Target, Protein NO VEIN C-terminal domain-containing protein from Streptomyces: MHRLAGAQPGDDRLGYDFLIHDGDATYLYEVKASIGNSGEFDLGASEVRRASHLKLDETYFIVYVSHVFDRSRRAITVLPNPFAEPELAGYQLISTQMRLRFNLD

Starting antibody Fv, numbered sequentially along each chain: VH: EVQLVQSGAEVKKPGSSVKVSCKASGGSFRTSLFSWVRQAPGQGLEWMGVILPLFDVTDYAQKFQGRVTITADESTSTAYMELSSLRSEDTAVYYCARGDFFRHLGALAYWGQGTLVTVSS VL: NFMLTQPHSVSESPGKTVTISCTRSSGSIWKALLQWYQQRPGSAPTTVIYRGSKRPSGVPDRFSGSIDSSSNSASLTISGLKTEDEADYYCQSAPRKRLYLVFGGGTKLTVL

Modelled complex:
């Protein structure tokens, strides 16, 4: 577990599940698990914030694990950051939510 | 330091099985992608299969599906490849190879020394 | 389901630069899943490039990797060729959808 960022149980503010340093590069990974293989997943606010505000040395990946209850079909798909290289993975935005602020001053 | 030490050379008869071990030291075993790659005399590298213990995922090249079993034992830090129903064309050097999934993704950063398996009548 | 095609052999003189190509037959090449291995005669392969352009510790910076999206290919470039670079070189990738590794057929580099 030493490659995980030091988030405590119940702390969801990191926006990723795994972090690794490799020379000057830092890789962040968010794991999304599915019973099936629809290819759909949600990103929460912390994941969106983290993936859209990376440092220069950081790269963010999605690791999609399909068929999590069926070992014979279970597979891993490695996907790029939807906020950096969406065309490579062929992402399609299905839905989103927005929280807006308006300042009168 | 990451090292992979494989079991010694084997001579087998057609129809039998071989099980090659790969003792891993250094790095994190659970997050490692272990792969088996063979090379027949004078030929290129041929991928056989992979295991990633973290997610309990295995996959095999279709050519070997049904004859190959790849396993990992975290308690002994050892990966295994078993190939059954051996034929003379299975004579090759069998390599285990390893990368840390999160650092290397699908790359095989470290290679064992190879195990020669000779299948002859 | 794709192939990686490499030239069968290349040759060049010591001190010069050589480039070895690796073309993916279908689906887009992705730098994050693109590796190069060196195999000297009688030895196990070793990694010279991973994730398209990164060098493991101990690999000299005269080894470099690159991607050309327009030709759907990767290149290994070796500058300042030395006789010790004479070896077989393999590219390797995987589809994004599963950890199914694909090797190119290999390129024999001769340093004359």

All structures and binding outcomes here are computed predictions, and none has been measured.

## Candidate 1: VH 103 and VL 98

The replacements are VH p.Arg103Phe + VL p.Arg98Trp. VH Arg103 lies against target Ile20, forms a salt bridge with Asp22 and hydrogen-bonds to the His21 backbone. VL Arg98 pairs backbone to backbone with target Ile76.

The candidate scores below the starting design, which remains the incumbent. VH Phe103 keeps the packing without the polar bonds, VL Trp98 rests on target Val78, and VL Lys54 also loses its bonds to target Asp22. Leaving that acid short of positive partners probably contributes.

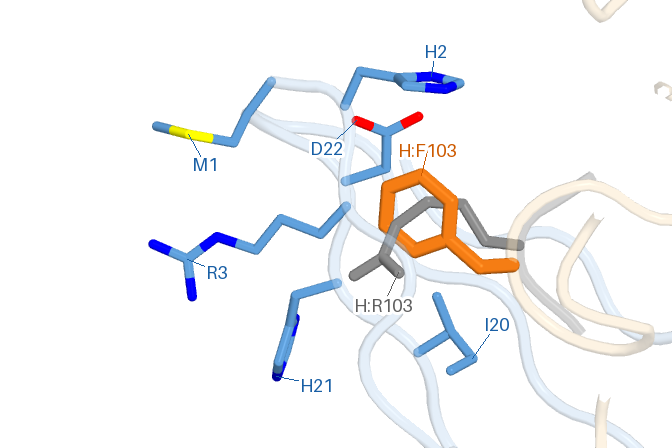
VH p.Arg103Phe, with the old side chain gray, the new one orange, and target residues including Ile20, His21 and Asp22 blue. These views use one predicted model apiece and draw its polar contacts as dashes; a bond that most other predictions lack is treated as absent in the text.

## Candidate 2: VH 100 and VL 96

In VH p.Asp100Thr + VL p.Arg96Leu, the outgoing aspartate only grazes target Arg3 and Ile20, while the arginine shares a backbone hydrogen bond with target Val78.

Predicted binding is far weaker, and the complex cannot be modelled reliably. The old contacts do not explain so large a loss.

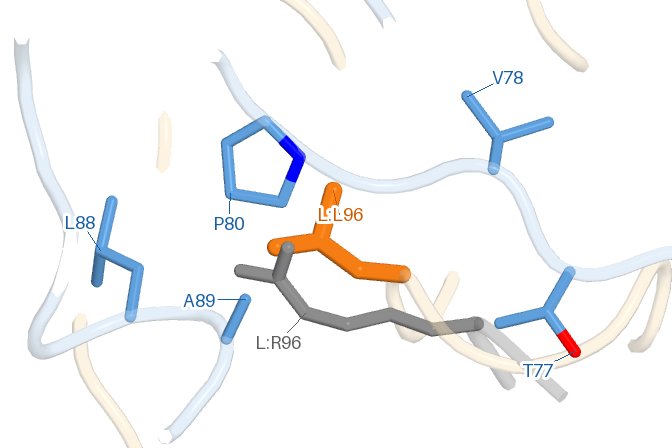
VL p.Arg96Leu beside target Val78, Pro80 and Leu88.

## Candidate 3: VH 101 and VL 97

VH p.Phe101Gln + VL p.Lys97Asn changes a ring seated on target Val63 and Val78 and a lysine whose backbone bonds to target Thr77.

The result is a large predicted loss, with no dependable binding geometry. Polar glutamine may be a poor match for the valines, though its effect cannot be separated from the asparagine's.

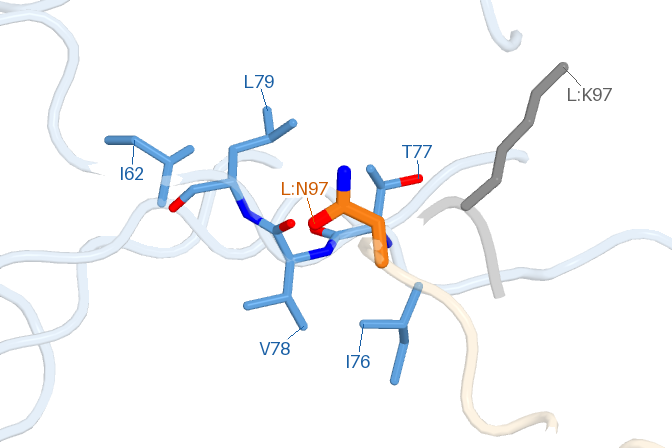
VL p.Lys97Asn, overlaid on the incumbent's pose, near target Ile76, Thr77 and Val78.

## Candidate 4: VL 96 and VL 97

VL p.Arg96Met + VL p.Lys97Arg alters neighbours in CDR-L3 whose backbones hydrogen-bond to target Val78 and Thr77, respectively.

The candidate is predicted to bind more tightly and becomes the incumbent, carrying both replacements forward. VL Met96 keeps the backbone bond and adds packing against target Pro80, Leu88 and Ala89, while VL Arg97 only brushes target Ile76 and Thr77. VL Trp30 also reaches target Leu88. Better coverage of this nonpolar patch is the likely benefit, although neither replacement is tested alone.

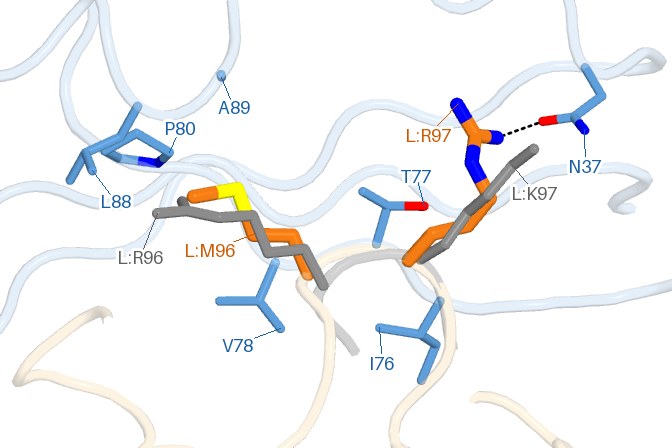
VL p.Arg96Met + VL p.Lys97Arg with target Thr77, Val78, Pro80, Leu88 and Ala89.

## Candidate 5: VH 104 and VL 96

Next comes VH p.His104Asp + VL p.Met96His. VH His104 has no persistent target contact, whereas VL Met96 covers target Pro80, Leu88 and Ala89.

This pair scores far below the incumbent. VL His96 retains only the backbone bond to target Val78. VH Asp104 finds no partner, and VH Arg103 loses its salt bridge to target Asp22. Lost packing and a new negative charge beside that arginine may both matter.

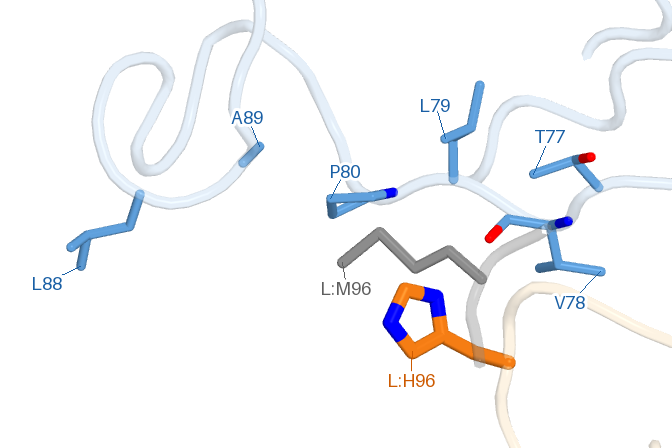
VL p.Met96His facing target Pro80, Leu88 and Ala89.

## Candidate 6: VL 30 and VL 98

VL p.Trp30Ala + VL p.Arg98Leu replaces a tryptophan spanning target Phe61, Val78, Leu79, Pro80 and Leu88, and the arginine that pairs with the target Ile76 backbone.

The candidate underperforms in silico. VL Ala30 falls short of the target, VL Leu98 leans on target Val78, and VH Leu105 and VL Ala32 both lose target Phe61. A methyl group presumably cannot cover the broad hydrophobic surface that the indole does.

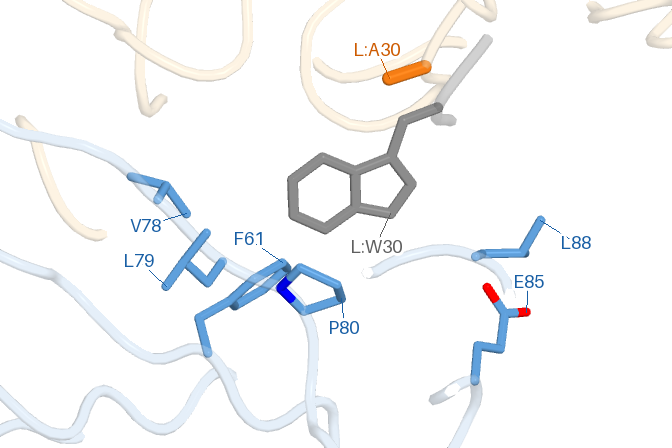
VL p.Trp30Ala with target Phe61, Val78, Leu79 and Pro80.

## Candidate 7: VH 56 and VH 57

VH p.Asp56Trp + VH p.Val57Asp falls in CDR-H2. The original aspartate forms salt bridges with target Arg71 and Arg74, and the valine sits against target Arg74 and Ile76.

Predicted binding is weaker. VH Trp56 makes no lasting contact, VH Asp57 merely skims target Arg74, and VH Phe55 loses target Val31 and Val63. An acid one position along apparently cannot restore the charge pairing.

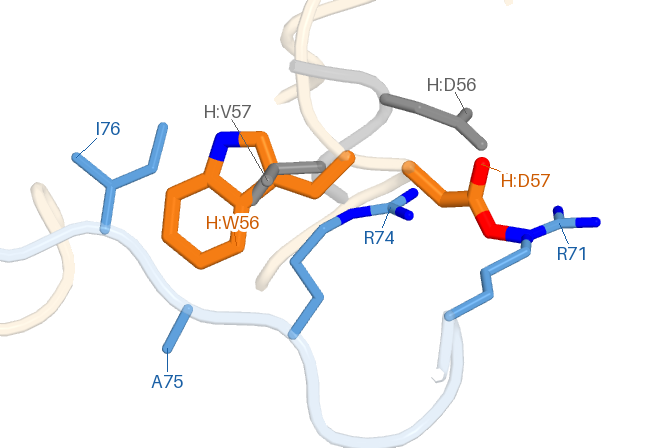
VH p.Asp56Trp + VH p.Val57Asp near target Arg71, Arg74 and Ile76.

## Candidate 8: VH 56 and VH 102

VH p.Asp56Tyr + VH p.Phe102Tyr changes the acid paired with target Arg71 and Arg74, along with a ring touching target Ala7, Phe18 and Tyr29.

The candidate is predicted to bind far more weakly, and its placement on the target is uncertain. Tyrosine cannot reproduce the salt bridges, and an added hydroxyl at VH 102 may be awkward in a largely nonpolar site.

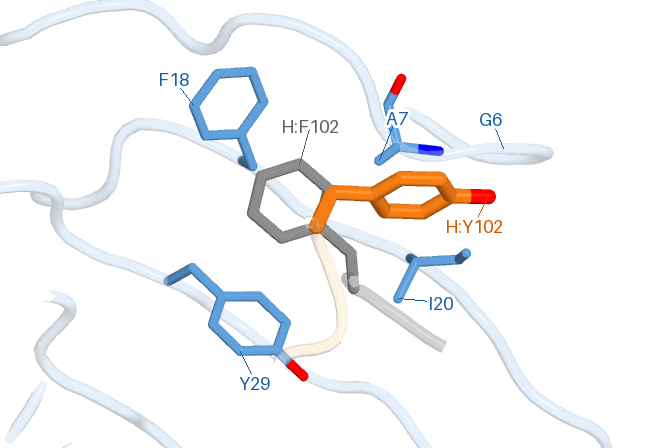
VH p.Phe102Tyr, superimposed on the incumbent's pose, with target Ala7, Phe18, Ile20 and Tyr29.

## Candidate 9: VH 103 and VH 105

VH p.Arg103Thr + VH p.Leu105Gly shortens two CDR-H3 residues. The arginine engages target Ile20, His21 and Asp22, and the leucine nestles against target Tyr29, Phe61 and Val78.

A predicted loss follows. VH Thr103 touches target Asp22 without a salt bridge, and VH Gly105 has no stable contact. New packing elsewhere, including VH Phe101 on target Ile76, seems insufficient to offset the missing charge and hydrophobic bulk.

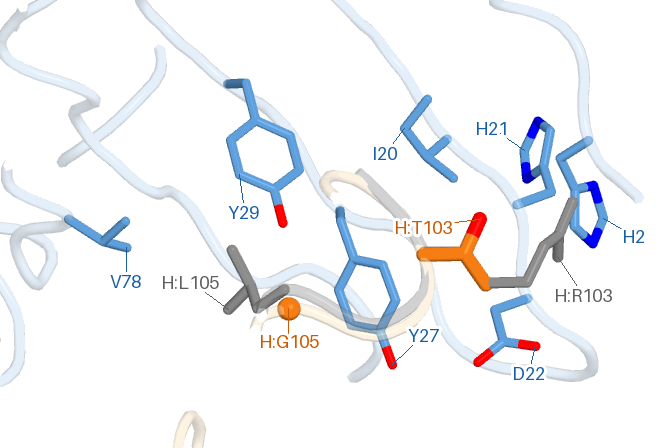
VH p.Arg103Thr + VH p.Leu105Gly with target Ile20, Asp22, Tyr29 and Val78.

## Candidate 10: VH 101 and VL 51

The pair here is VH p.Phe101Leu + VL p.Arg51Trp. VH Phe101 covers target Val63 and Val78, while VL Arg51 lies along target Tyr27 and Phe61 and hydrogen-bonds to Tyr29.

It underperforms in silico by a wide margin. VH Leu101 leaves the valines and only grazes target Tyr29. VL Trp51 preserves the packing but not the hydrogen bond, and CDR-H2 sheds contacts too. Hydrophobic character alone appears not to be enough for this pair of positions.

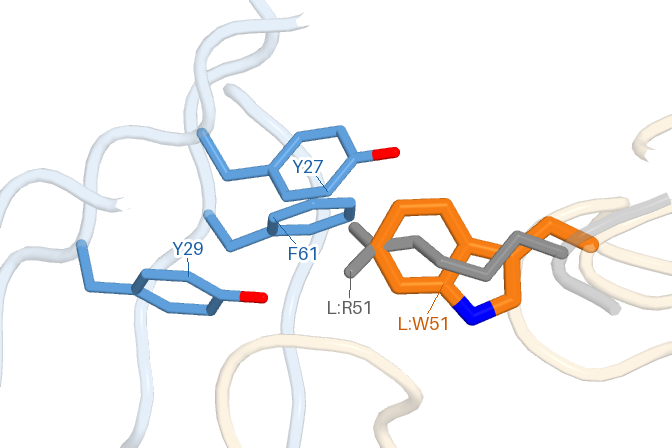
VL p.Arg51Trp among target Tyr27, Tyr29 and Phe61.

## Candidate 11: VH 55 and VL 96

VH p.Phe55Ile + VL p.Met96Tyr exchanges a ring lodged among target Val31, Val63, Val65 and Ile76, and the methionine on target Pro80, Leu88 and Ala89.

Predicted binding is much weaker, and no trustworthy pose emerges. Isoleucine may underfill the first site, while a rigid tyrosine ring may fit the second less well than flexible methionine.

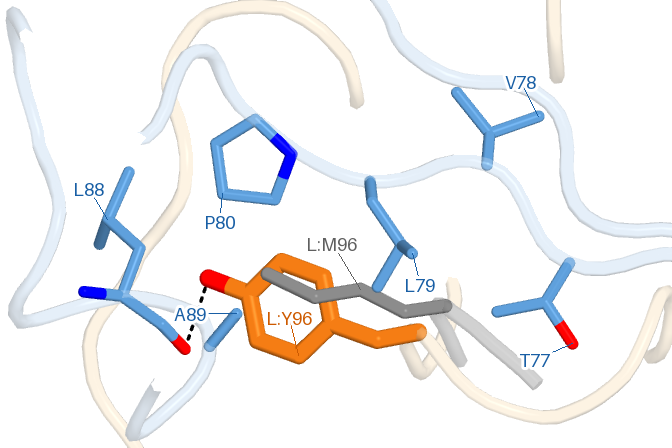
VL p.Met96Tyr near target Pro80, Leu88 and Ala89.

## Candidate 12: VH 103 and VL 97

VH p.Arg103Gly + VL p.Arg97Thr removes two arginines. The first bonds to target His21 and Asp22, and the second lightly touches target Ile76 and Thr77.

The candidate scores below the incumbent. VL Thr97 settles against target Thr77, but VH Gly103 makes only glancing contacts. As with phenylalanine and threonine at VH 103, the missing salt bridge is a plausible cause.

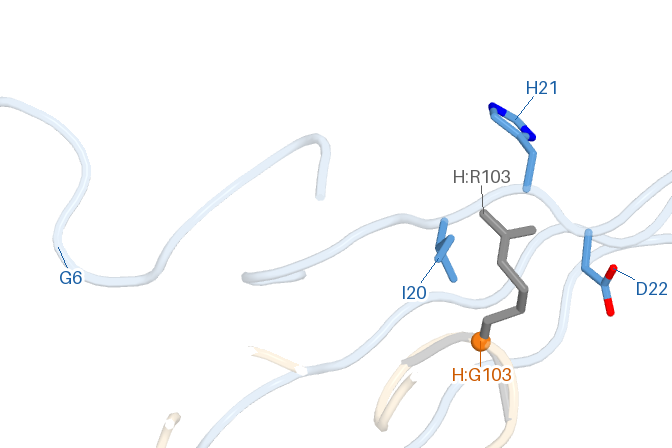
VH p.Arg103Gly beside target Ile20, His21 and Asp22.

## Candidate 13: VH 58 and VL 54

In VH p.Thr58Tyr + VL p.Lys54Arg, the incumbent's threonine scarcely reaches target Arg71. Its lysine meets target Asp22 through packing, a salt bridge and a hydrogen bond to the backbone.

The candidate outperforms the incumbent in silico and takes its place, so both replacements are kept. VH Tyr58 lies against target Arg71. VL Arg54 keeps the bonds to target Asp22 and adds a salt bridge to Asp24 and a hydrogen bond to Tyr27, though VH Phe55 loses target Val63. Arginine's broad guanidinium group can serve several partners, and aromatic rings pack well against arginine, so either replacement may contribute.

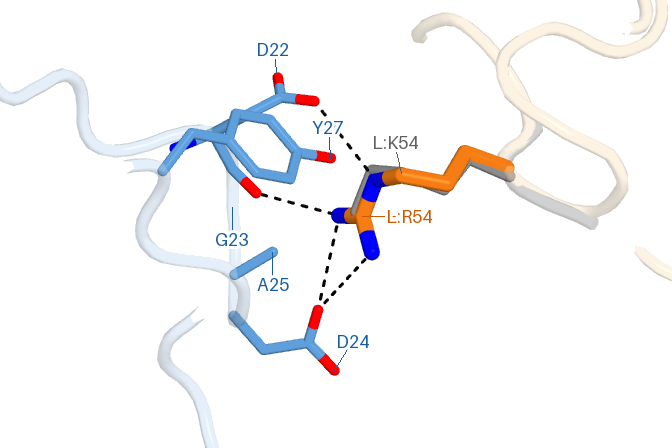
VL p.Lys54Arg with target Asp22, Asp24 and Tyr27.

## Candidate 14: VH 55 and VL 96

VH p.Phe55Met + VL p.Met96Gln replaces the ring now touching target Val31, Val65 and Ile76, and the methionine covering target Pro80, Leu88 and Ala89.

It is predicted to bind more weakly. Both positions keep their backbone bonds, but VH Met55 packs only against target Ile76, and VL Gln96 trades its packing for a hydrogen bond to the target Leu88 backbone. That bond probably does not repay the lost nonpolar contact.

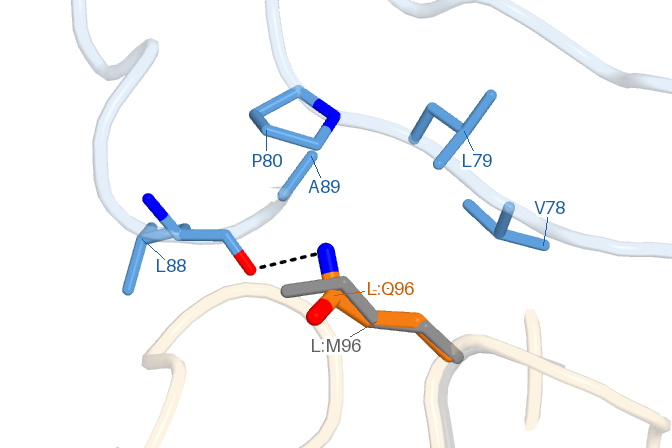
VL p.Met96Gln next to target Pro80, Leu88 and Ala89.

## Candidate 15: VH 56 and VH 102

The replacements are VH p.Asp56Glu + VH p.Phe102Tyr. The aspartate bridges target Arg71 and Arg74, and in this incumbent the phenylalanine contacts target Leu4, Phe18, Ile20 and Tyr29.

The outcome is a predicted loss. VH Glu56 keeps the salt bridge to target Arg74 but loses the one to Arg71, as well as its backbone bond. VH Tyr102 loses target Leu4. Side-chain length may matter as well as charge at VH 56, and the tyrosine hydroxyl brings no evident benefit.

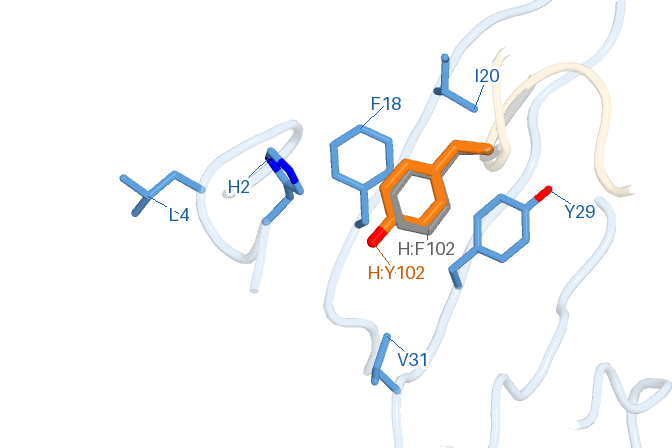
VH p.Phe102Tyr among target Leu4, Phe18, Ile20 and Tyr29.

## Candidate 16: VH 102 and VL 54

VH p.Phe102Leu + VL p.Arg54Lys changes the ring on target Leu4, Phe18, Ile20 and Tyr29, and the arginine bonded to target Asp22, Asp24 and Tyr27.

Predicted binding is weaker. VH Leu102 holds the old contacts except target Leu4, and VL Lys54 bonds only to target Asp22. Both smaller side chains engage less of the target, which likely accounts for the difference.

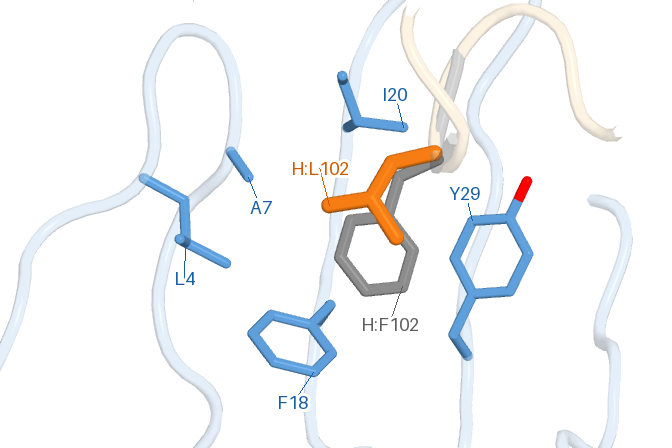
VH p.Phe102Leu with target Leu4, Phe18, Ile20 and Tyr29.

## Candidate 17: VH 54 and VH 105

VH p.Leu54Asn + VH p.Leu105Trp replaces one leucine with no regular target contact and another that rests on target Tyr29, Phe61 and Val78.

The candidate scores far below the incumbent. VH Trp105 keeps those partners and even hydrogen-bonds to target Tyr29, while VH Leu52 loses target Ile76 and VH Phe55 loses target Val31. The larger ring might shift how CDR-H2 sits, but the contacts do not explain the size of the loss.

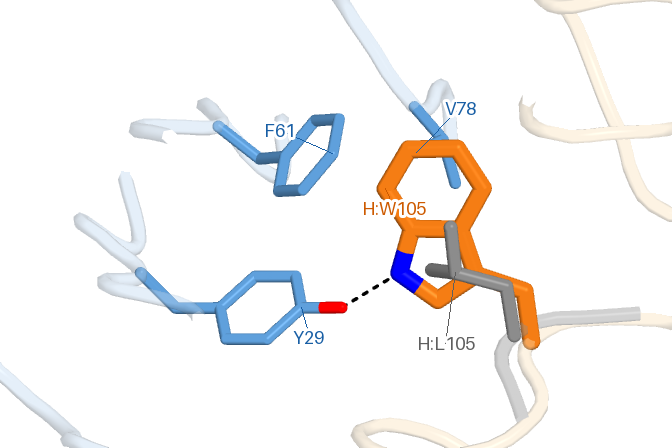
VH p.Leu105Trp against target Tyr29, Phe61 and Val78.

## Candidate 18: VH 102 and VH 105

VH p.Phe102Leu + VH p.Leu105Asp alters two residues that touch target Tyr29. The phenylalanine also meets target Leu4, Phe18 and Ile20, and the leucine meets target Phe61 and Val78.

The predicted loss is large, and no reliable arrangement of the complex is found. Candidate 16 retains a pose with VH Leu102, which suggests that placing a charged aspartate on a hydrophobic surface is the greater problem.

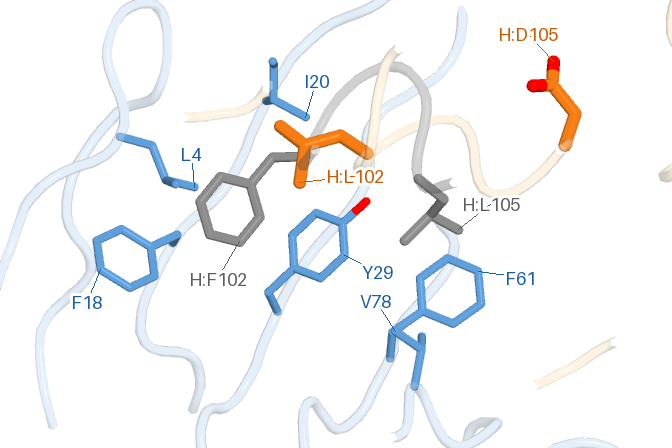
VH p.Phe102Leu + VH p.Leu105Asp with target Phe18, Tyr29, Phe61 and Val78.

## The resulting design

The best design overall is candidate 13, which carries VH p.Thr58Tyr + VL p.Lys54Arg + VL p.Arg96Met + VL p.Lys97Arg. It is predicted to bind far more tightly than the starting design, and its interface is modelled with confidence.

Final sequence: VH: EVQLVQSGAEVKKPGSSVKVSCKASGGSFRTSLFSWVRQAPGQGLEWMGVILPLFDVYDYAQKFQGRVTITADESTSTAYMELSSLRSEDTAVYYCARGDFFRHLGALAYWGQGTLVTVSS VL: NFMLTQPHSVSESPGKTVTISCTRSSGSIWKALLQWYQQRPGSAPTTVIYRGSRRPSGVPDRFSGSIDSSSNSASLTISGLKTEDEADYYCQSAPMRRLYLVFGGGTKLTVL

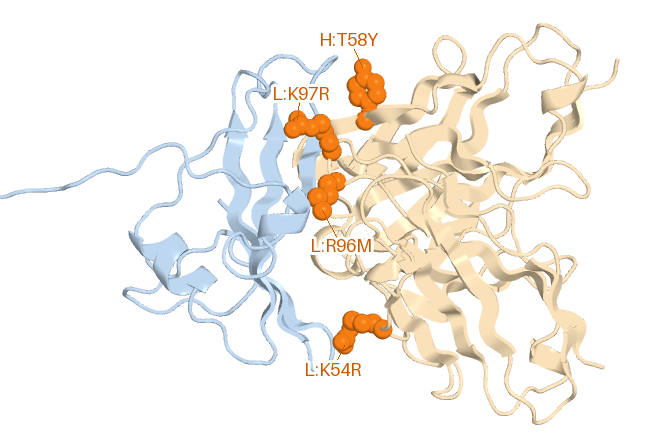
The whole final complex, with the target pale blue, the binder pale orange and the side chains that differ from the start as orange spheres.

## What this target wants from a binder

Every candidate changes two residues, so preferences at single positions are inferences.

The predictions favor closely fitted hydrophobic side chains across the target's strands. These are VH Phe55 on target Val31, Val65 and Ile76; VH Phe101 on target Val63 and Val78; VH Phe102 on target Phe18, Ile20 and Tyr29; and VH Leu105 and VL Trp30 around target Phe61 and Val78. Flexible VL Met96 extends this cover to target Pro80, Leu88 and Ala89, while the backbones of VL 96 and 98 pair with target Val78 and Ile76.

Around that core, the predictions favor complementary charges and hydrogen bonds. VH Arg103 and VL Arg54 meet target Asp22, with the latter also reaching Asp24, and VL Arg51 bonds to target Tyr29. A short acid at VH 56 pairs with target Arg71 and Arg74, with VH Tyr58 packed alongside.

The predictions disfavor shrinking the core side chains or making them polar, removing the charge at VH 56 or 103, and lengthening or moving the VH 56 acid. Extra bulk is no sure remedy, since every candidate that introduces tryptophan underperforms in silico, even when it gains a hydrogen bond.